# Antibody variants against an HD domain-containing protein

Target, an HD domain-containing protein from Hyphomicrobiales (possibly a single domain of it): MSELIDKAIAIATEAHEGQSSKTGGPFIDHVRRVAETVAGEDEKQVAWLHDVVEKGPGWTFERLREEGFSEAVVDAVDAMSKRDGEEYFAFVRRSIENPLARPVKRADLTDNLAQMRQMGGDDSKFAEGLRILNERYPT

Starting antibody Fv, heavy-chain and light-chain variable domains: VH: QITLKESGPTLVKPTQTLTLTCTFSGFSLSTGVRQVSWIRQPPGKALEWLALIGLLESGLNNPSLKSRLTVTKDTSKNQVVLTMTNMDPVDTATYYCARLFGTGGFDYWGQGTLVTVSS VL: DIQMTQSPSSLSTSVGDRVTITCRASQGIDTRLAWYQQKPGKAPKLLIYEASSLQSGVASRFSGSGSGTDFTFTISSLQPEDVATYFCQQASGDSFTFGQGTKLEIK

Structure prediction before any mutation:
Amino acid sequence: MSELIDKAIAIATEAHEGQSSKTGGPFIDHVRRVAETVAGEDEKQVAWLHDVVEKGPGWTFERLREEGFSEAVVDAVDAMSKRDGEEYFAFVRRSIENPLARPVKRADLTDNLAQMRQMGGDDSKFAEGLRILNERYPT
Amino acid sequence: QITLKESGPTLVKPTQTLTLTCTFSGFSLSTGVRQVSWIRQPPGKALEWLALIGLLESGLNNPSLKSRLTVTKDTSKNQVVLTMTNMDPVDTATYYCARLFGTGGFDYWGQGTLVTVSS
Amino acid sequence: DIQMTQSPSSLSTSVGDRVTITCRASQGIDTRLAWYQQKPGKAPKLLIYEASSLQSGVASRFSGSGSGTDFTFTISSLQPEDVATYFCQQASGDSFTFGQGTKLEIK
Repeated sequence: MSELIDKAIAIATEAHEGQSSKTGGPFIDHVRRVAETVAGEDEKQVAWLHDVVEKGPGWTFERLREEGFSEAVVDAVDAMSKRDGEEYFAFVRRSIENPLARPVKRADLTDNLAQMRQMGGDDSKFAEGLRILNERYPT
Repeated sequence: QITLKESGPTLVKPTQTLTLTCTFSGFSLSTGVRQVSWIRQPPGKALEWLALIGLLESGLNNPSLKSRLTVTKDTSKNQVVLTMTNMDPVDTATYYCARLFGTGGFDYWGQGTLVTVSS
Repeated sequence: DIQMTQSPSSLSTSVGDRVTITCRASQGIDTRLAWYQQKPGKAPKLLIYEASSLQSGVASRFSGSGSGTDFTFTISSLQPEDVATYFCQQASGDSFTFGQGTKLEIK
């Protein structure tokens, strides 16, 4: 386990403290499941950090750079971060164009879909996101 | 029981350096689940966030003041220290330390300490 | 830097009335907004976090709503002890920014 993965875990734990997921459990559990789904060292860093800037108070991309994460990792976290006023599917299309973010985005959409189905909620947004990804990058 | 308390000088002359200590209890910075912040309020004016520090040795400073601010911690003493250089009469304010919660709110505050900057 | 604009700057109304205070962010902050009550000479007290979640131990007459740039704080039935200054705070971006406050008084 790299020192940067341990740091990403610490940052995500701090940033998401007290936050709840769609199913009402700790938001950090969503982040952990996404990170456990991806294999690469940089992919795990992106997975742990993927909502830190979007949801974590006081966290910025510049602060992540100051902590020593590579430009590739920070750029992928940026790709995973929804921008002000961005339509959801435009966000999905933008995020999957980053090669490092792509497997993380797939894991993220997959986890969100599973969680929405577990609670009996509307999963259509995440299902369509996965369809867009799989159409653009078939495996 | 969660408490925070500010301590330090209440009168500072222009150009001097202010050092304030926040002593807290009921939580720790060593577990990575809480951060402590410095916030000030000039008399009759809005609150202004100054700095925060948590698990990491590096903190985050308000960009508009960052060259003047240093925030450090002593985790074993449950203390966070703010140092602010080149004080000016416009820096006269009540200085608070407060605990940042992961949802972005400050859920526990110290009582505050008024620092007057005057010749 | 995300600026928070509160309206109104002051409000005078009667016990039992419904009170509404608004905050507008200069850019989208999703639901990353908190509301505080501050009485003279006292530290702020957190009332609402995440735009609409009531802090533990806070009376149910207080509520919040909104997302994006426009947020509303409501006291459903004003009580004498609610005389205070109320303000919002955003938790998005690279800093934390507070609204200038709304002074609430009873006629």

The site combines target helix residues, including Ile11, Glu14 and Glu67, with loops around Glu17 and from Glu54 to Thr60. At the start, heavy-chain Arg34 forms a salt bridge with target Glu17, and heavy-chain Ser58 hydrogen-bonds to target Glu67. CDR-H3 rests against target Glu17 and Gly18, while CDR-L3 covers target Pro57, Gly58 and Thr60.

Nothing here is measured at the bench: structures and outcomes alike are computed predictions. Each design is compared with the reference, the best design up to that point. Numbering is sequential along each chain, without an antibody numbering scheme.

## Design 1

What does heavy-chain Leu56Ala, which shortens a side chain in CDR-H2, do?

Result: Computed binding goes up sharply, and this design becomes the reference. Leucine lies against target Ile11, Trp59 and Glu67, whereas alanine keeps only Trp59 and Glu67. Heavy-chain Arg34 also takes over from heavy-chain Phe101 in packing against target Glu17. A gain from removing atoms suggests that leucine is too bulky for this space.

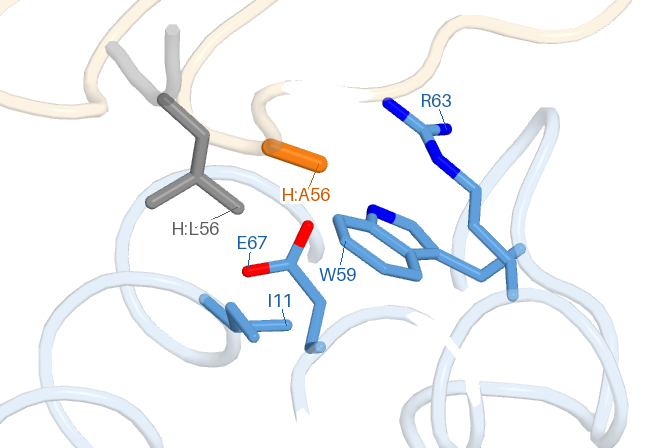
Heavy-chain Leu56Ala, with the old side chain in gray, the new one in orange, and target Ile11, Trp59, Arg63 and Glu67 in blue. Here and below, any dashes link polar atoms that lie close in one sampled model; only those that persist from model to model count as bonds in the text.

## Design 2

How does heavy-chain Gly54Glu, which adds an acidic side chain to CDR-H2, fare?

Result: It ranks far lower than the reference. Glycine only grazes target Glu14 and Arg63, and the variant cannot be placed reliably on the target, so its contacts are unknown. Crowding, repulsion from Glu14 or a change in loop shape could each be responsible.

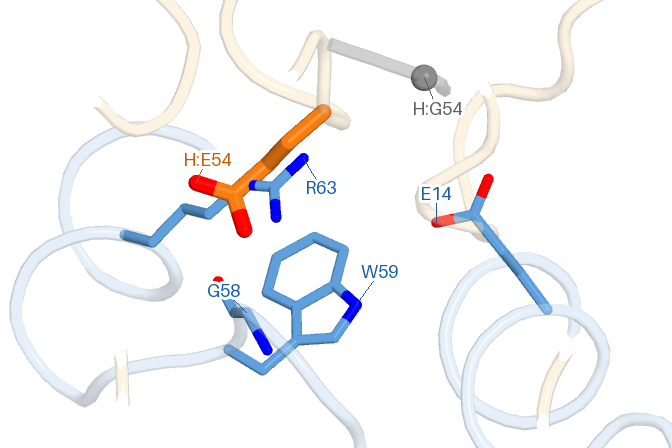
Heavy-chain Gly54Glu laid onto the reference pose, near target Glu14, Gly58, Trp59 and Arg63.

## Design 3

What happens when heavy-chain Gly102Met puts a flexible, nonpolar side chain in CDR-H3?

Result: The design underperforms in silico and is set aside. The glycine backbone hydrogen-bonds to the backbone of target Glu17 and to target Gln19. Methionine trades these bonds for packing against target Glu17 and Gly18, and heavy-chain Arg34 stops packing against Glu17. The new contact appears to be a poor substitute for a close backbone fit.

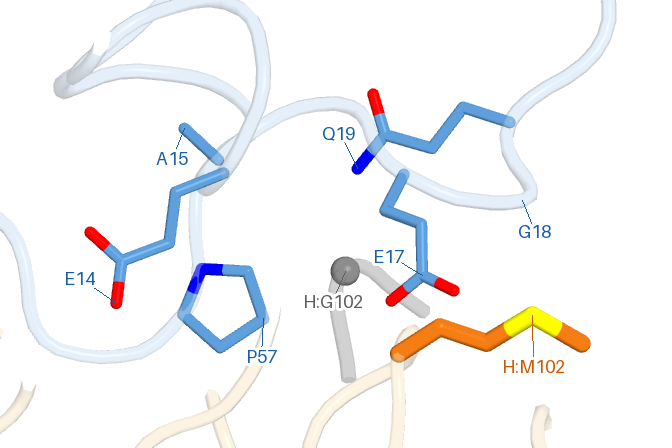
Heavy-chain Gly102Met beside target Glu17, Gly18 and Gln19.

## Design 4

What is the effect of heavy-chain Arg34Lys, an exchange of positive residues in CDR-H1?

Result: Computed binding holds about level, and the reference keeps arginine. Lysine preserves the salt bridge to target Glu17 but lacks arginine's packing against it. The charge pairing may therefore matter more than the shape of the group supplying it.

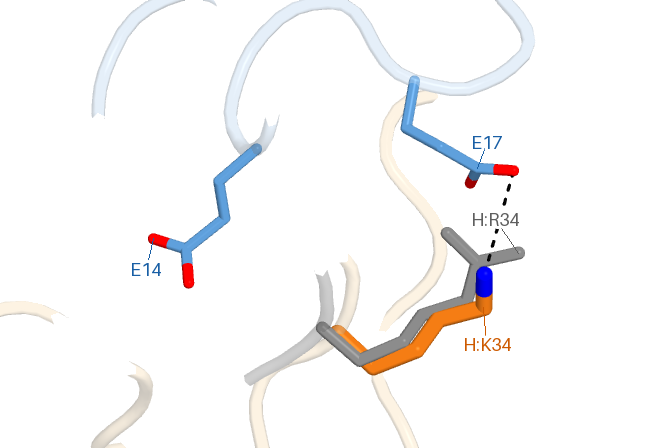
Heavy-chain Arg34Lys with target Glu14 and Glu17.

## Design 5

How does heavy-chain Gly102Arg, which brings a positive charge to CDR-H3, compare?

Result: It ranks lower, so glycine stays. Arginine lies against target Glu17 and Gly18 and hydrogen-bonds to the Gly18 backbone. However, glycine's backbone bonds to target Glu17 and Gln19 disappear, as does the packing of heavy-chain Arg34 against Glu17. As with methionine, the side chain seems to displace more than it contributes.

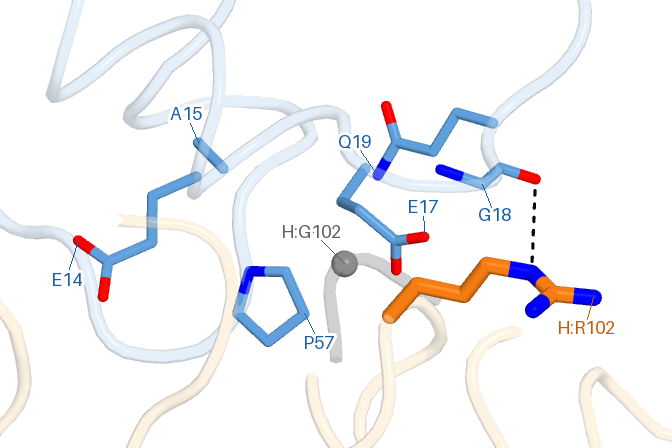
Heavy-chain Gly102Arg near target Glu17, Gly18 and Gln19.

## Design 6

What about heavy-chain Gly102Leu, a branched side chain at the same position?

Result: Computed binding goes down steeply, and the mutation is dropped. No dependable pose emerges, so the fate of glycine's backbone bonds to target Glu17 and Gln19 cannot be read. Together with methionine and arginine, leucine suggests that this part of the loop needs glycine's small size or backbone freedom.

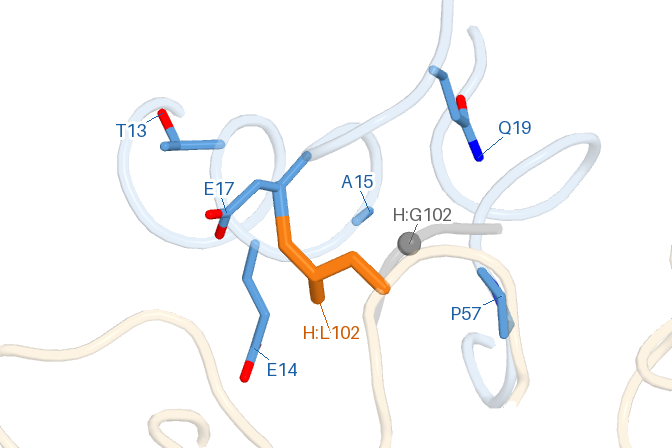
Heavy-chain Gly102Leu with target Glu14, Glu17, Gln19 and Pro57.

## Design 7

What does adding a hydroxyl in CDR-H2 through heavy-chain Ala56Ser do?

Result: The design ranks about the same, and alanine is retained. Alanine touches target Trp59 and Glu67, while serine leaves Trp59 and both touches and hydrogen-bonds to Glu67. Next door, heavy-chain Leu55 loses its backbone bond to target Glu14. These changes may offset each other, and either small residue seems to fit.

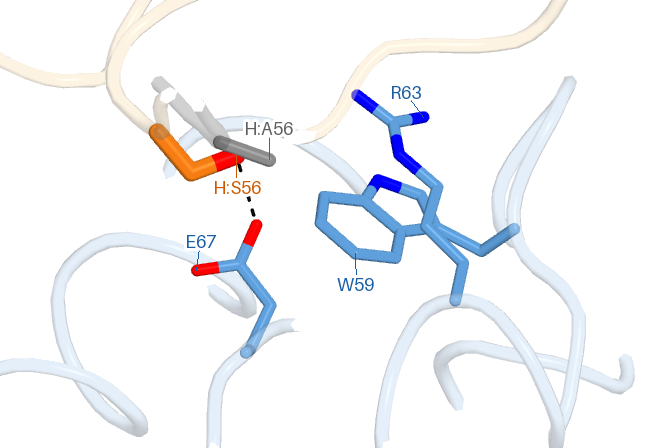
Heavy-chain Ala56Ser beside target Trp59, Arg63 and Glu67.

## Design 8

How does heavy-chain Phe101Gly, which removes an aromatic ring from CDR-H3, perform?

Result: It outperforms the reference in silico by a wide margin and is carried forward with Leu56Ala. Phenylalanine only brushes target Glu17 and Pro57, and glycine just brushes Pro57. Heavy-chain Arg34 also loses its packing against Glu17, so the contacts do not explain the gain. Possibly the loop settles more easily without a large ring that contributes little to the interface.

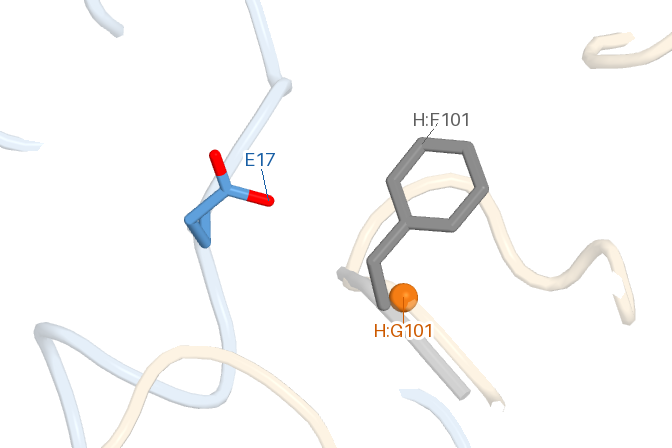
Heavy-chain Phe101Gly with target Glu17.

## Design 9

What follows when heavy-chain Leu55Pro constrains the CDR-H2 backbone?

Result: Computed binding is essentially unchanged, and the reference stands. Proline, which has no backbone NH, replaces leucine's backbone hydrogen bond to target Glu14 with packing against that residue.

Elsewhere, heavy-chain Gln35 gains a hydrogen bond to Glu14, while target Glu17 gains packing from heavy-chain Arg34 and a bond from the heavy-chain Gly102 backbone. In return, heavy-chain Gly32 loses its backbone bond with Glu14, and heavy-chain Ala56 no longer packs against target Glu67. The rearrangement looks like an even trade.

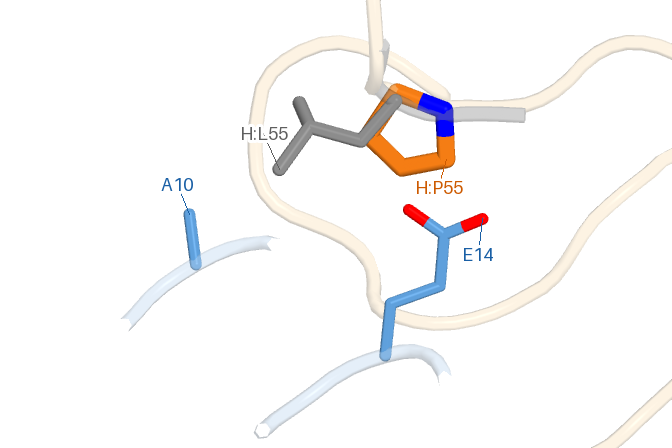
Heavy-chain Leu55Pro near target Ala10 and Glu14.

## Design 10

Where does light-chain Arg32Lys, in CDR-L1, rank?

Result: It roughly ties with the reference and is not adopted. Either residue hydrogen-bonds to the backbone of target Glu54. Arginine also sits near the like charge of target Lys55, a close approach that lysine avoids, so any repulsion there is probably minor.

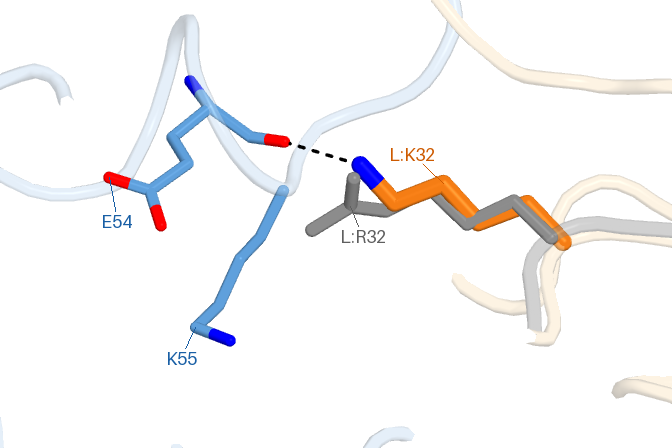
Light-chain Arg32Lys with target Glu54 and Lys55.

## Design 11

What comes of heavy-chain Leu60Phe, which introduces an aromatic ring into CDR-H2?

Result: The design underperforms badly in silico, and leucine stays. Leucine rests on target Gly58, where the lack of a side chain leaves the backbone exposed. The variant's pose is too uncertain to interpret, but a larger, rigid ring may not fit against that surface.

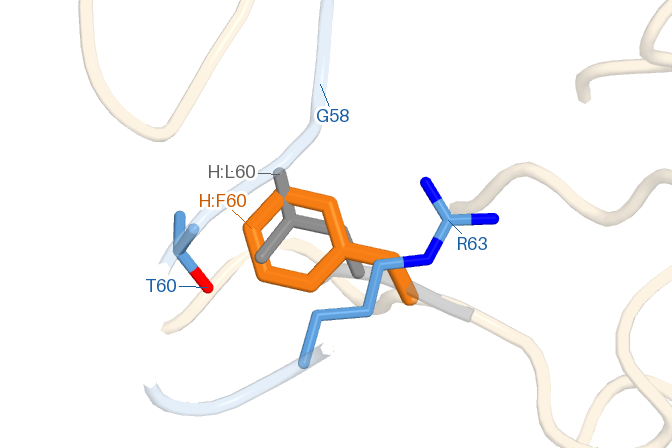
Heavy-chain Leu60Phe near target Gly58, Thr60 and Arg63.

## Design 12

How does heavy-chain Ala56Tyr, which lengthens this CDR-H2 residue's reach, fare?

Result: It ranks far lower and is discarded. Tyrosine reaches target Ala10 and Ile11 and keeps Glu67 but loses Trp59, while heavy-chain Ser58 gains packing against target Arg63. Backbone hydrogen bonds vanish from heavy-chain Gly32 and Leu55 to target Glu14, and from heavy-chain Gly102 to target Glu17. Bulk here probably pushes the heavy-chain loops out of position, consistent with alanine's advantage over leucine.

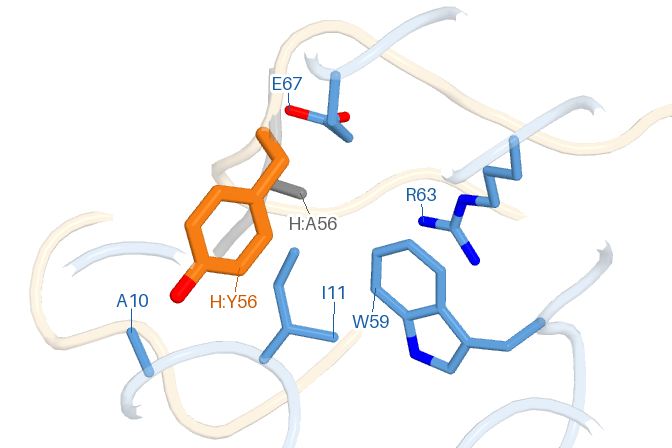
Heavy-chain Ala56Tyr among target Ala10, Ile11, Trp59, Arg63 and Glu67.

## Design 13

What does heavy-chain Thr103Ile, which makes CDR-H3 more hydrophobic, do?

Result: Computed binding scarcely moves, so threonine remains. Both of these beta-branched residues sit against target Gly18. Isoleucine finds no additional partner, and threonine's hydroxyl appears dispensable.

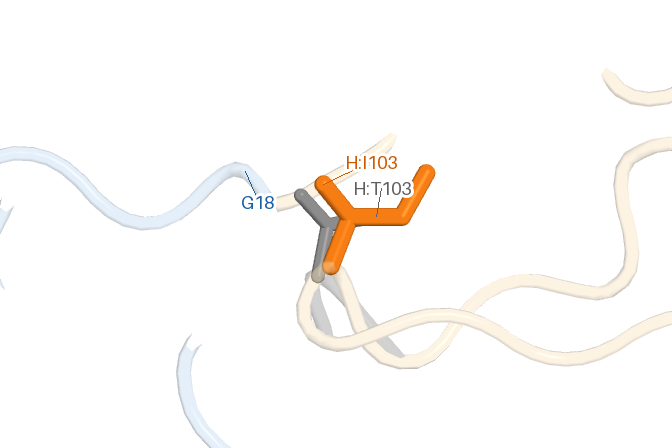
Heavy-chain Thr103Ile beside target Gly18.

## Design 14

How does light-chain Gly28Asn, which adds an amide to CDR-L1, compare?

Result: It performs about as well as the reference in silico and is not kept. Glycine and asparagine each make only glancing contact with target Asp84. The position is probably too peripheral for this mutation to matter.

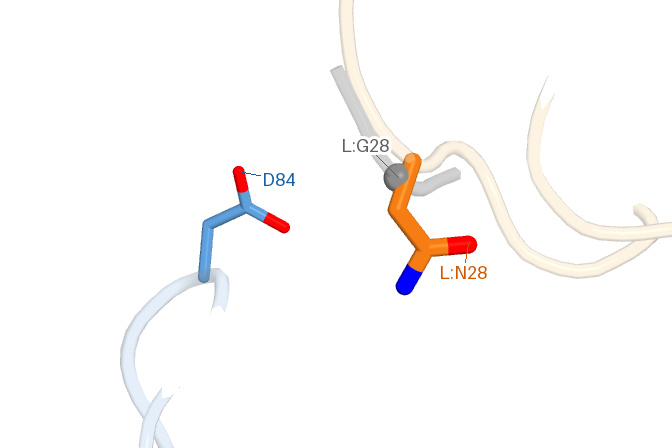
Light-chain Gly28Asn with target Asp84.

## Design 15

What happens with heavy-chain Leu55Val, a shorter, beta-branched side chain in CDR-H2?

Result: Computed binding goes up, making this the new reference. Valine keeps leucine's backbone hydrogen bond to target Glu14 and adds packing against target Ala10 and Glu14. Proline gains packing but gives up that bond, so valine's advantage plausibly lies in combining them.

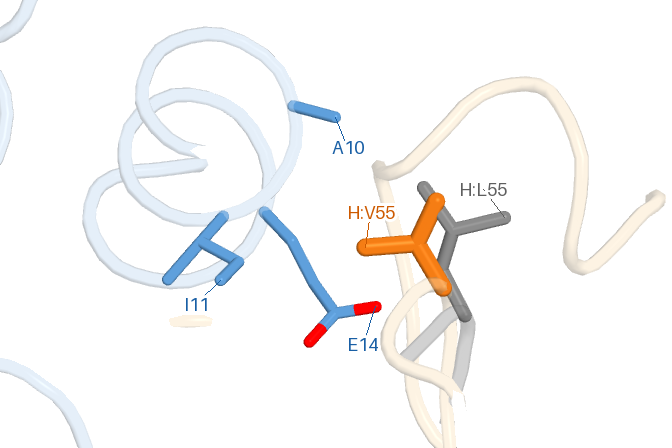
Heavy-chain Leu55Val beside target Ala10, Ile11 and Glu14.

## Which design ranks highest?

Design 15, carrying heavy-chain Leu55Val, Leu56Ala and Phe101Gly, ranks far higher than the start, and its interface is predicted with confidence.

Its sequence: VH: QITLKESGPTLVKPTQTLTLTCTFSGFSLSTGVRQVSWIRQPPGKALEWLALIGVAESGLNNPSLKSRLTVTKDTSKNQVVLTMTNMDPVDTATYYCARLGGTGGFDYWGQGTLVTVSS VL: DIQMTQSPSSLSTSVGDRVTITCRASQGIDTRLAWYQQKPGKAPKLLIYEASSLQSGVASRFSGSGSGTDFTFTISSLQPEDVATYFCQQASGDSFTFGQGTKLEIK

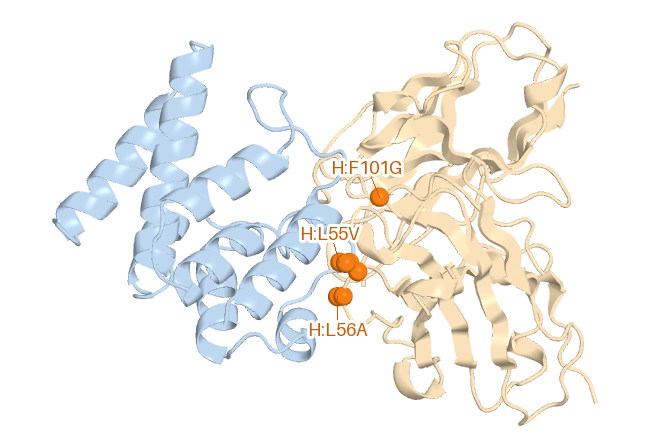
The whole final complex, with the target in pale blue, the antibody in pale orange and the side chains that differ from the start as orange spheres.

## What does this target want from a binder?

The predictions favor heavy-chain loops that come close enough to hydrogen-bond through their backbones. Heavy-chain Gly32 and Val55 bond this way to target Glu14, and heavy-chain Gly102 to target Glu17 and Gln19. Heavy-chain Glu57 and Ser58 do the same with target Glu67, and Ser58 also reaches target Arg63.

Compact residues seem to support this fit. In the heavy chain, the favored choices are glycine at 54, 101 and 102, valine at 55, and alanine or serine at 56, with leucine kept at 60. Arginine or lysine at heavy-chain 34 pairs with target Glu17, and either at light-chain 32 bonds to the backbone of target Glu54. Heavy-chain Gln35 and light-chain Phe96 meet the target around Pro57, though no alternatives to them are tested. Heavy-chain 103 and light-chain 28 tolerate the mutations tried.

What the predictions disfavor is added bulk in the closely fitted heavy-chain loops: glutamate at 54, leucine or tyrosine at 56, phenylalanine at 60 or 101, and methionine, arginine or leucine at 102. Extra packing looks most useful when it leaves the backbone hydrogen bonds intact.